The starting design is a helical minibinder of 94 residues, set against dephospho-CoA kinase from Lactobacillales, the enzyme that completes the synthesis of coenzyme A.

Target sequence: MPKSREGIAIAHVLGLTGGIASGKSTVSRYFKESGFPVIDADVIARKVMEPGEPAYLKVIEHFGQEILNKDRSINRKKLGNIVFNDSEKLRQLNALVQKEIFTEIMKKKRELSQNEHKLIVLDIPLLYEAGYDKAVDEVMVVYVDYSTQLSRLKKRDQLAEGAAVKRIEAQEPLKSKKDKADVVIDNSGSREQTKRQIDDWLTENDYSSPL

Starting binder: MRRFIERLEAVLERIDELSAEEYEREAEAFREELAPEAEGEERRLILDVAKEARNHAAFLRERGEMIEEDARQYERNFRRAMERLLRRAREAAR

Predicted starting complex, target first:
């Protein structure tokens, strides 16, 4: 592993991803419960949109204060209506927000690396789609086969099959993510089978649980 | 597959020399010129390369705002991703 400038060992950064209804949250929760630091991209996406944060400020500057609730939070419905039928405004919004999310994720990664962690988990649902595979040392994909993915999505969201298929196809195929990943966790079985795969990986790489 | 492999090899030879605009042109060439003439796994690989090139063009436009260590990690991982795609293309051609 490359050393830091001061000779301090650099933390291994694991990118955790999956597909819609693959159960990535089960794996993410297990890492958290085992005591490993987890950077949750969805939490960060909400954080950067809080009043006073850089994304919040840039979005208001671009779209105006009329998109705010009384408590100064961004009204997602109002903002959604503005960009609903305007692909250029939607693109502009996404570019502003994604840049700030990336900046905050990289800041958190650096901060955690300075705190002597051996392993840091970046929990990023759309890791490959957003190019975050370039910012991590390894990618772990939580995988289920297509039929399991479809069945779980239909049940979870109470969707007709056609609607569920459309949502799955809106993302990069989970099999393609599996083929690119460094580590695959099969989440088609029991929760205990999933946890065992994670434990085996941790042992093979000498990442003992802090707890 | 030969035309795809040869173009991908050319990009890899100049991987650190191409500008953001050049990567955008390569992404468009892969997606608009090569992918329509391919099917199955070859088409999927071509589209994956096009995506990598487009994403790298975007990275290059923002590189100056990153700390050097992060930028170098991104560049190493981009090279690995492109090399993996070339290996898969060569395997598919056999």
């Amino acid at each position: 592993m490359p050393k830091s400038r001061e000779g301090i060992a650099i933390a291994h950064v694991l990118g955790l991803t999956g597909g819609i209804a693959s159960g990535k949250s089960t794996v993410s929760r297990y890492f958290k419960e085992s005591g490993f630091p987890v950077i949750d991209a969805d939490v960060i996406a909400r954080k950067v949109m809080e009043p006073g944060e850089p994304a919040y400020l840039k979005v208001i500057e671009h779209f105006g204060q009329e998109i705010l609730n009384k408590d100064r939070s961004i009204n997602r419905k109002k903002l959604g209506n503005i960009v609903f039928n305007d692909s250029e405004k939607l693109r502009q919004l996404n570019a502003l927000v994604q840049k700030e999310i990336f900046t905050e994720i990289m800041k958190k990664k650096r901060e955690l690396s300075q705190n002597e962690h051996k392993l840091i988990v970046l929990d990023i649902p759309l890791l490959y789609e957003a190019g975050y595979d370039k910012a991590v040392d390894e990618v772990m994909v939580v995988y289920v086969d297509y039929s399991t993915q479809l069945s779980r999505l239909k049940k979870r969201d109470q969707l007709a099959e056609g609607a569920a298929v459309k949502r799955i196809e809106a993302q990069e195929p989970l099999k393609s993510k599996k083929d690119k990943a460094d580590v695959v966790i099969d989440n088609s079985g029991s929760r205990e089978q999933t946890k065992r795969q994670i434990d085996d990986w941790l042992t093979e790489n000498d990442y003992s649980s802090p707890l | 597959m030969r035309r795809f492999i040869e173009r991908l090899e050319a990009v890899l030879e100049r991987i650190d020399e191409l500008s953001a605009e050049e990567y955008e042109r390569e992404a468009e060439a892969f997606r608009e010129e090569l992918a329509p003439e391919a099917e199955g796994e070859e088409r999927r690989l071509i589209l994956d390369v096009a995506k990598e090139a487009r994403n790298h063009a975007a990275f290059l436009r923002e590189r100056g705002e990153m700390i050097e260590e992060d930028a170098r990690q991104y560049e190493r991982n981009f090279r690995r991703a492109m090399e993996r795609l070339l290996r898969r293309a060569r395997e598919a051609a056999r």

Every structure and outcome here is predicted by a model, and none has been tested in the lab.

The binder meets the target mainly through helix 4. There its D70 forms salt bridges with target K109 and R110, while its Q73 hydrogen bonds to target K109 and D137 and rests against A135. Binder Y74 and N77 both lean on target K134, and N77 also hydrogen bonds to the target backbone at K134 and V136. From the preceding loop, binder I67 lies against target R110. On helix 3, binder E52 pairs with target K134, close to the negative charge of target D133.

## Candidate 1: D70N

The replacement D70N, on binder helix 4, is far inferior to the starting design by the score. The aspartate pairs with target K109 and R110, but with asparagine the model cannot place the binder reliably. Asparagine is almost the same size and has no charge, which suggests that charge matters beside these two basic residues. The starting design remains the running best.

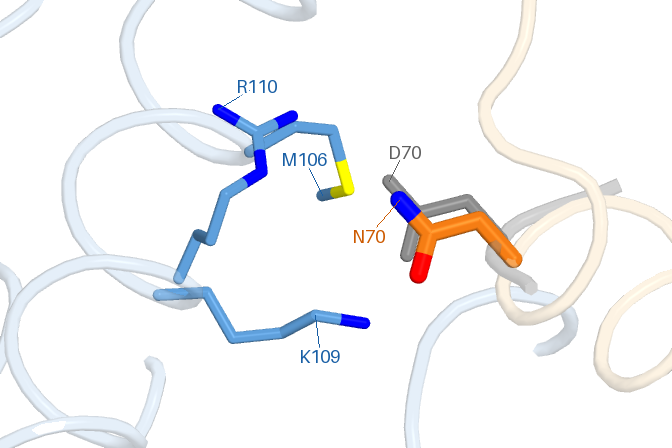
Binder replacement D70N, with the old side chain in gray, the new one in orange, and target M106, K109 and R110 in blue. Dashes in these pictures mark polar contacts in a single prediction; a bond that most other predictions lack is treated as absent in the text.

## Candidate 2: Y74R

One turn along the same helix, Y74R gives a candidate that is far inferior by the score. The tyrosine ring lies against target K134, whereas the arginine variant has no dependable docking position. Trading an aromatic surface for a positive charge beside a lysine plausibly removes packing and adds repulsion. The tyrosine stays.

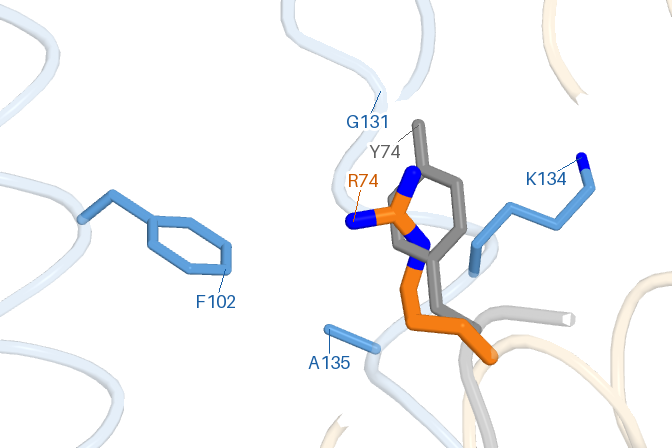
Binder replacement Y74R beside target F102, G131, K134 and A135.

## Candidate 3: R44A

R44A, on binder helix 3, leaves the score about level. The arginine only grazes target S176, and alanine makes no lasting contact. The long side chain seems to contribute little in this design, and the replacement is not kept.

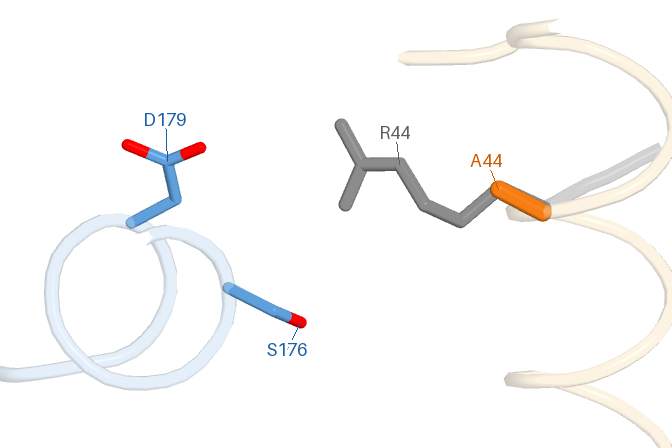
Binder replacement R44A near target S176 and D179.

## Candidate 4: E65Y and D70V

This candidate combines E65Y on helix 3 with D70V on helix 4, and by the score it is inferior by a wide margin. Beforehand, binder E65 just brushes target K99, while D70 bridges to target K109 and R110. Afterward the binder's placement is uncertain. Losing the charge at 70 is the likelier cause, given D70N, but the pair cannot be separated here. Both are dropped.

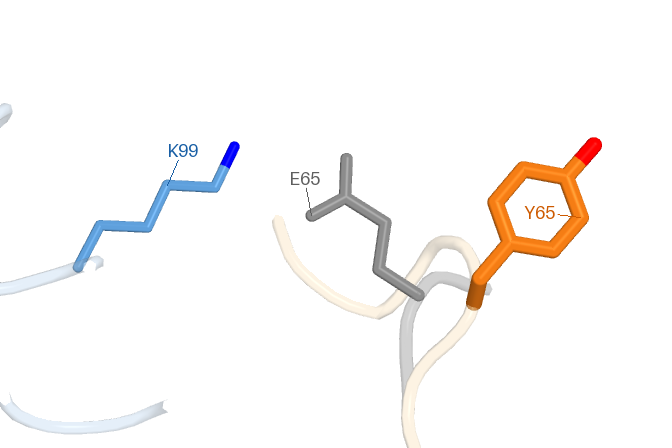
Binder replacement E65Y near target K99, with the variant overlaid on the earlier design's pose.

## Candidate 5: Y74W

With Y74W on helix 4, the design is superior by the score. Where tyrosine rests on target K134 alone, tryptophan spreads across target F102, G131, K134 and A135. Its larger ring system probably covers this patch more fully, including the nonpolar stem of the lysine. Elsewhere, binder E62 comes to rest on target K99, and binder K51 approaches the like charge of target K180. This candidate becomes the running best.

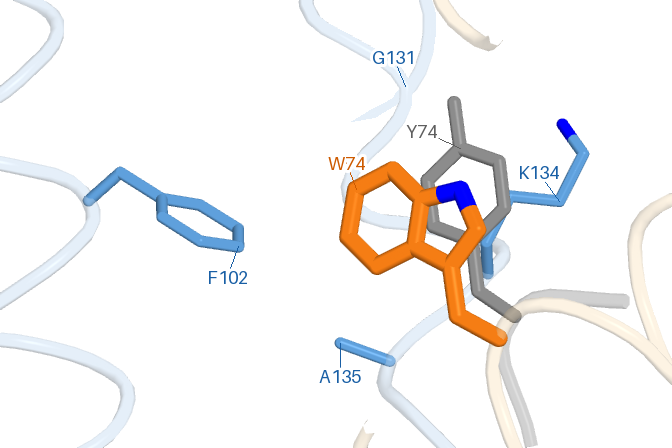
Binder replacement Y74W among target F102, G131, K134 and A135.

## Candidate 6: E69Q and D70L

Making E69Q and D70L together on helix 4 yields a design far inferior to the running best by the score. Binder E69 has no regular partner on the target, while D70 now sits against target M106 and pairs with K109. The variant finds no trustworthy pose. Leucine might suit a methionine neighbor, but it cannot form a salt bridge. That reading agrees with the asparagine and valine results, although E69Q may contribute. Neither is kept.

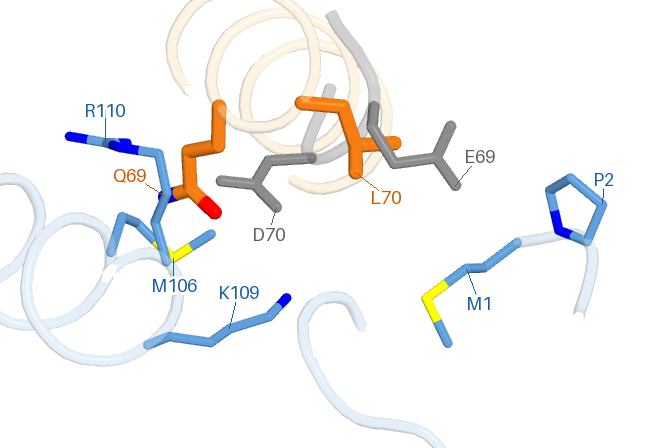
Binder replacements E69Q and D70L, overlaid on the earlier design's pose, with target M1, P2, M106, K109 and R110.

## Candidate 7: Q73L

The score is essentially unchanged by Q73L on helix 4. Glutamine's hydrogen bonds to target K109 and D137 give way to leucine packing along target A135, V136 and D137. Binder D70 also loses touch with target M106, and binder K51 is no longer close to target K180. The gains and losses may roughly cancel, and the running best keeps Q73.

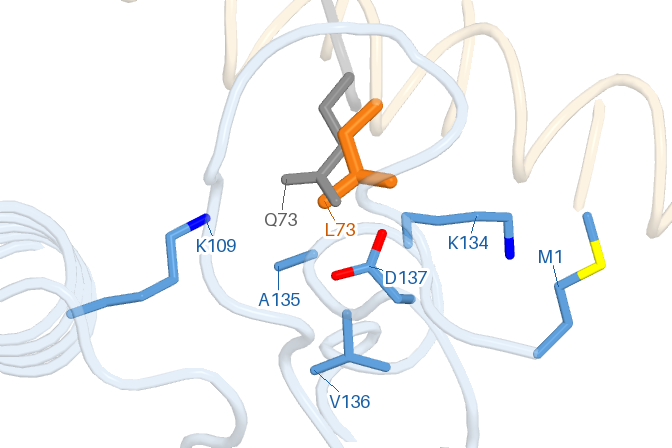
Binder replacement Q73L with target K109, A135, V136 and D137.

## Candidate 8: Q73E

At the same position, Q73E scores on a par with the running best. The pose shifts, however. In place of glutamine's hydrogen bonds, glutamate forms a salt bridge with target K109, touches F102 and M106, and sits near the like charge of D137.

Binder D48 and R54 gain salt bridges to target K180 and E88, respectively, and binder R31 nears target R91. Meanwhile binder K51 and D70 lose their bridges to target E172 and K109, and binder I67 leaves target R110. A similar score can thus hide a different interface, perhaps because E73 takes over K109 from D70. The replacement is not carried forward.

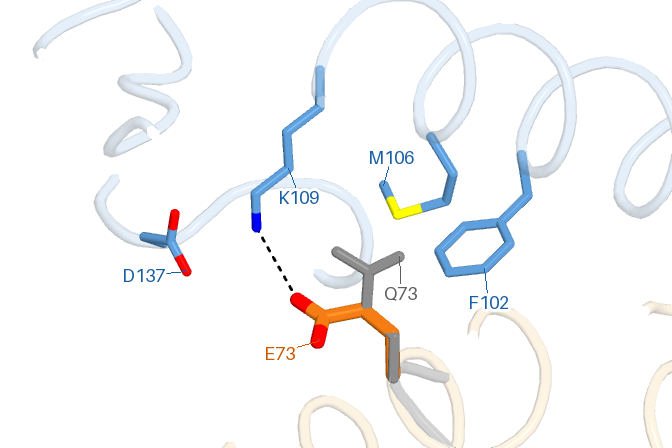
Binder replacement Q73E with target F102, M106, K109 and D137, the old binder overlaid on the new pose.

## Candidate 9: R76M

R76M, also on helix 4, proves far inferior by the score. Neither arginine nor methionine holds a steady contact with the target, and the one loss elsewhere is the packing of binder E62 against target K99. The contacts do not explain so large a drop. R76 stays.

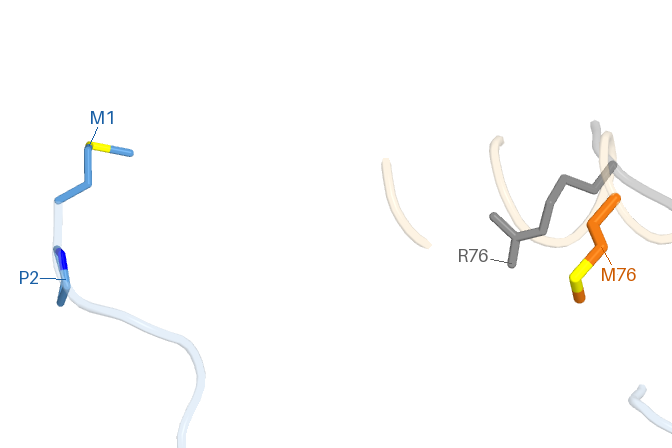
Binder replacement R76M with target M1 and P2.

## Candidate 10: Q73K and N77G

The helix 4 pair Q73K and N77G is inferior by the score. Lysine at 73 trades glutamine's hydrogen bonds for a salt bridge with target D137, but brings a positive charge close to target K109. Glycine at 77 gives up the hydrogen bonds to the target backbone and hardly reaches K134. Glycine also tends to destabilize helices. Either replacement could be responsible, and both are set aside.

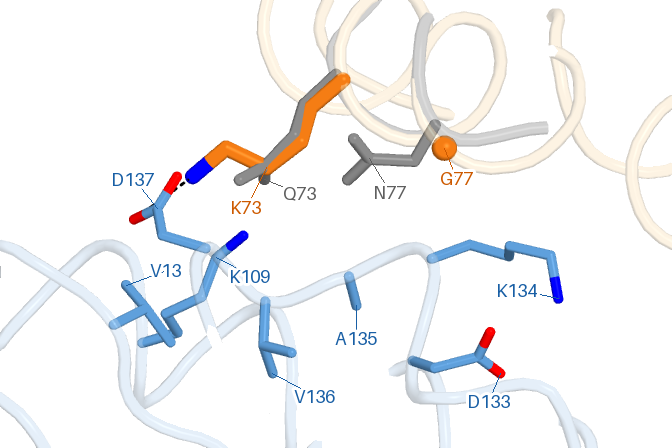
Binder replacements Q73K and N77G facing target K109, K134, V136 and D137.

## Candidate 11: N55Q

On helix 3, N55Q produces a candidate that is superior by the score. Asparagine only skims the target stretch from Y128 to G131. Glutamine hydrogen bonds to the backbone of target Y128 and to target K134, so its extra methylene appears to bring the same amide within reach of partners. Binder W74 loses its contact with target A135 along the way. N55Q joins Y74W in the running best.

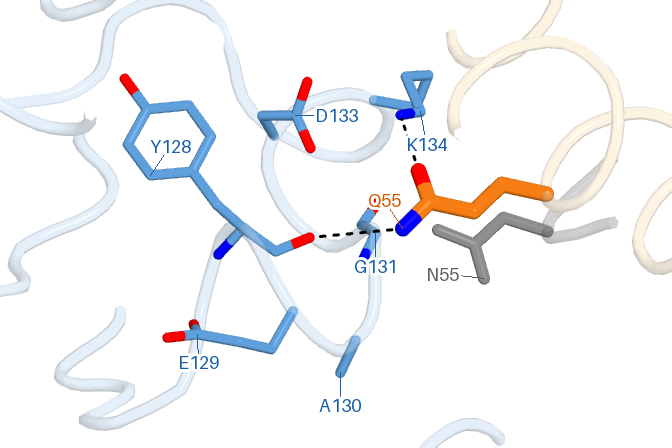
Binder replacement N55Q beside target Y128, E129, G131 and K134.

## Candidate 12: E65S

E65S, at the end of helix 3, makes no real difference to the score. In the running best this glutamate forms a salt bridge with target K99, while serine keeps no contact. Surface salt bridges often add little because water competes for both charges, and that may be the case here. E65 is retained.

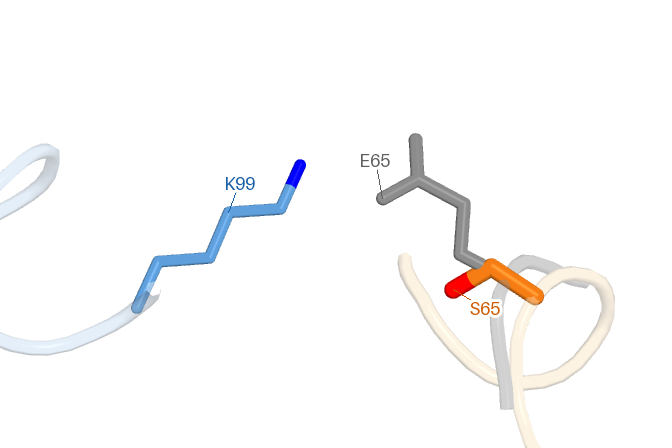
Binder replacement E65S near target K99.

## Candidate 13: I67E

In the loop between helices 3 and 4, I67E comes out about even by the score. Both side chains lie against target R110, and glutamate forms no salt bridge with it despite the opposite charge. Either residue seems able to supply the contact. The running best is unchanged.

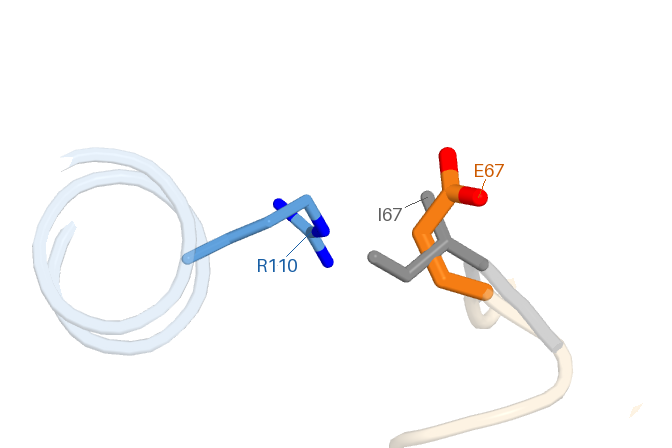
Binder replacement I67E beside target R110.

## Candidate 14: N77R

Back on helix 4, N77R is far inferior by the score. Both residues touch target K134, but asparagine bonds to the target backbone at K134 and V136, and arginine at D133 and D137. A short amide can both donate and accept hydrogen bonds, whereas arginine's long side chain only donates. The original geometry probably matters, which would also fit the candidate containing N77G. N77 stays.

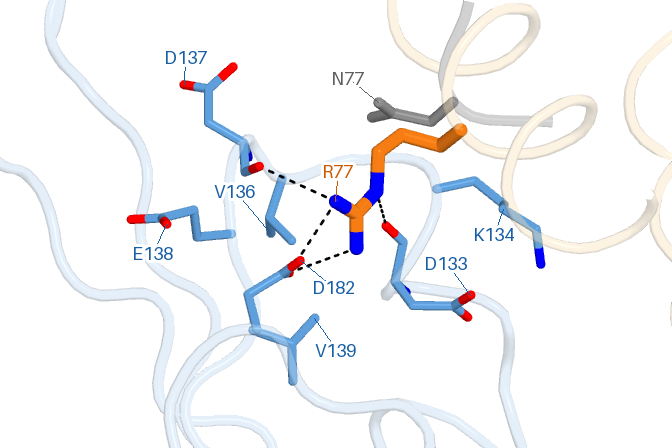
Binder replacement N77R with target D133, K134, V136 and D137.

## Candidate 15: K51Q and E52D

Two neighboring replacements on helix 3, K51Q and E52D, are together superior by the score. Binder K51 pairs with target E172 but lies near the positive target K180. Glutamine holds E172 through a hydrogen bond, adds another to the backbone of target Y128, and removes that meeting of like charges. The shorter acid at 52 keeps the salt bridge to target K134 and now packs against it, though target D133 is still close.

Nearby, binder D48 gains a salt bridge with target K180, and binder R44 settles against target S176. Helix 3 seems to fit more closely, but neither replacement can be credited alone. Both are kept.

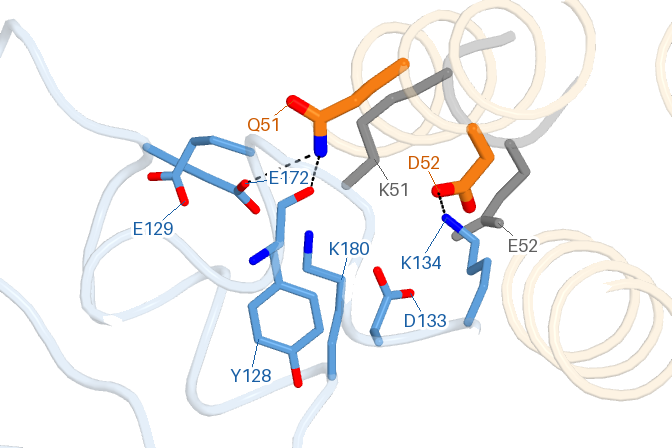
Binder replacements K51Q and E52D with target Y128, D133, K134, E172 and K180.

## The final design

The best design overall carries K51Q, E52D, N55Q and Y74W. It is far superior to the start by the score, and its interface is predicted with confidence.

Final binder: MRRFIERLEAVLERIDELSAEEYEREAEAFREELAPEAEGEERRLILDVAQDARQHAAFLRERGEMIEEDARQWERNFRRAMERLLRRAREAAR

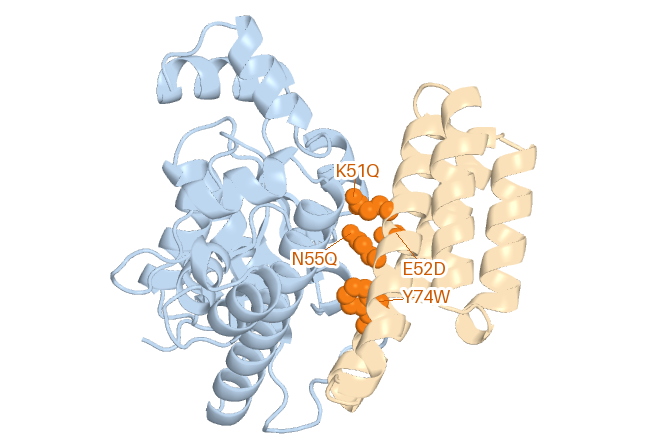
The whole final complex, with the target in pale blue, the binder in pale orange, and side chains that differ from the start as orange spheres.

## What this target wants

The predictions favor a binder whose helices 3 and 4 gather around target K134. On helix 4, they favor an aspartate at 70 facing target K109 and R110, a large aromatic ring at 74 covering target F102, G131 and K134, and an asparagine at 77 bonding to the target backbone. On helix 3, they favor glutamine at 55 and the combination of glutamine at 51 with aspartate at 52. Both amides reach the backbone of target Y128, while the acid pairs with K134.

Binder positions 44, 65, 67 and 73 tolerate the single replacements tried, although an acid at 73 shifts the pose and 44 is tested only before it gains its final contacts. The predictions argue against removing the charge at 70, placing arginine at 74 or 77, and combining lysine at 73 with glycine at 77. They also favor arginine over methionine at 76, a reminder that a residue with no steady target contact is not necessarily free to change.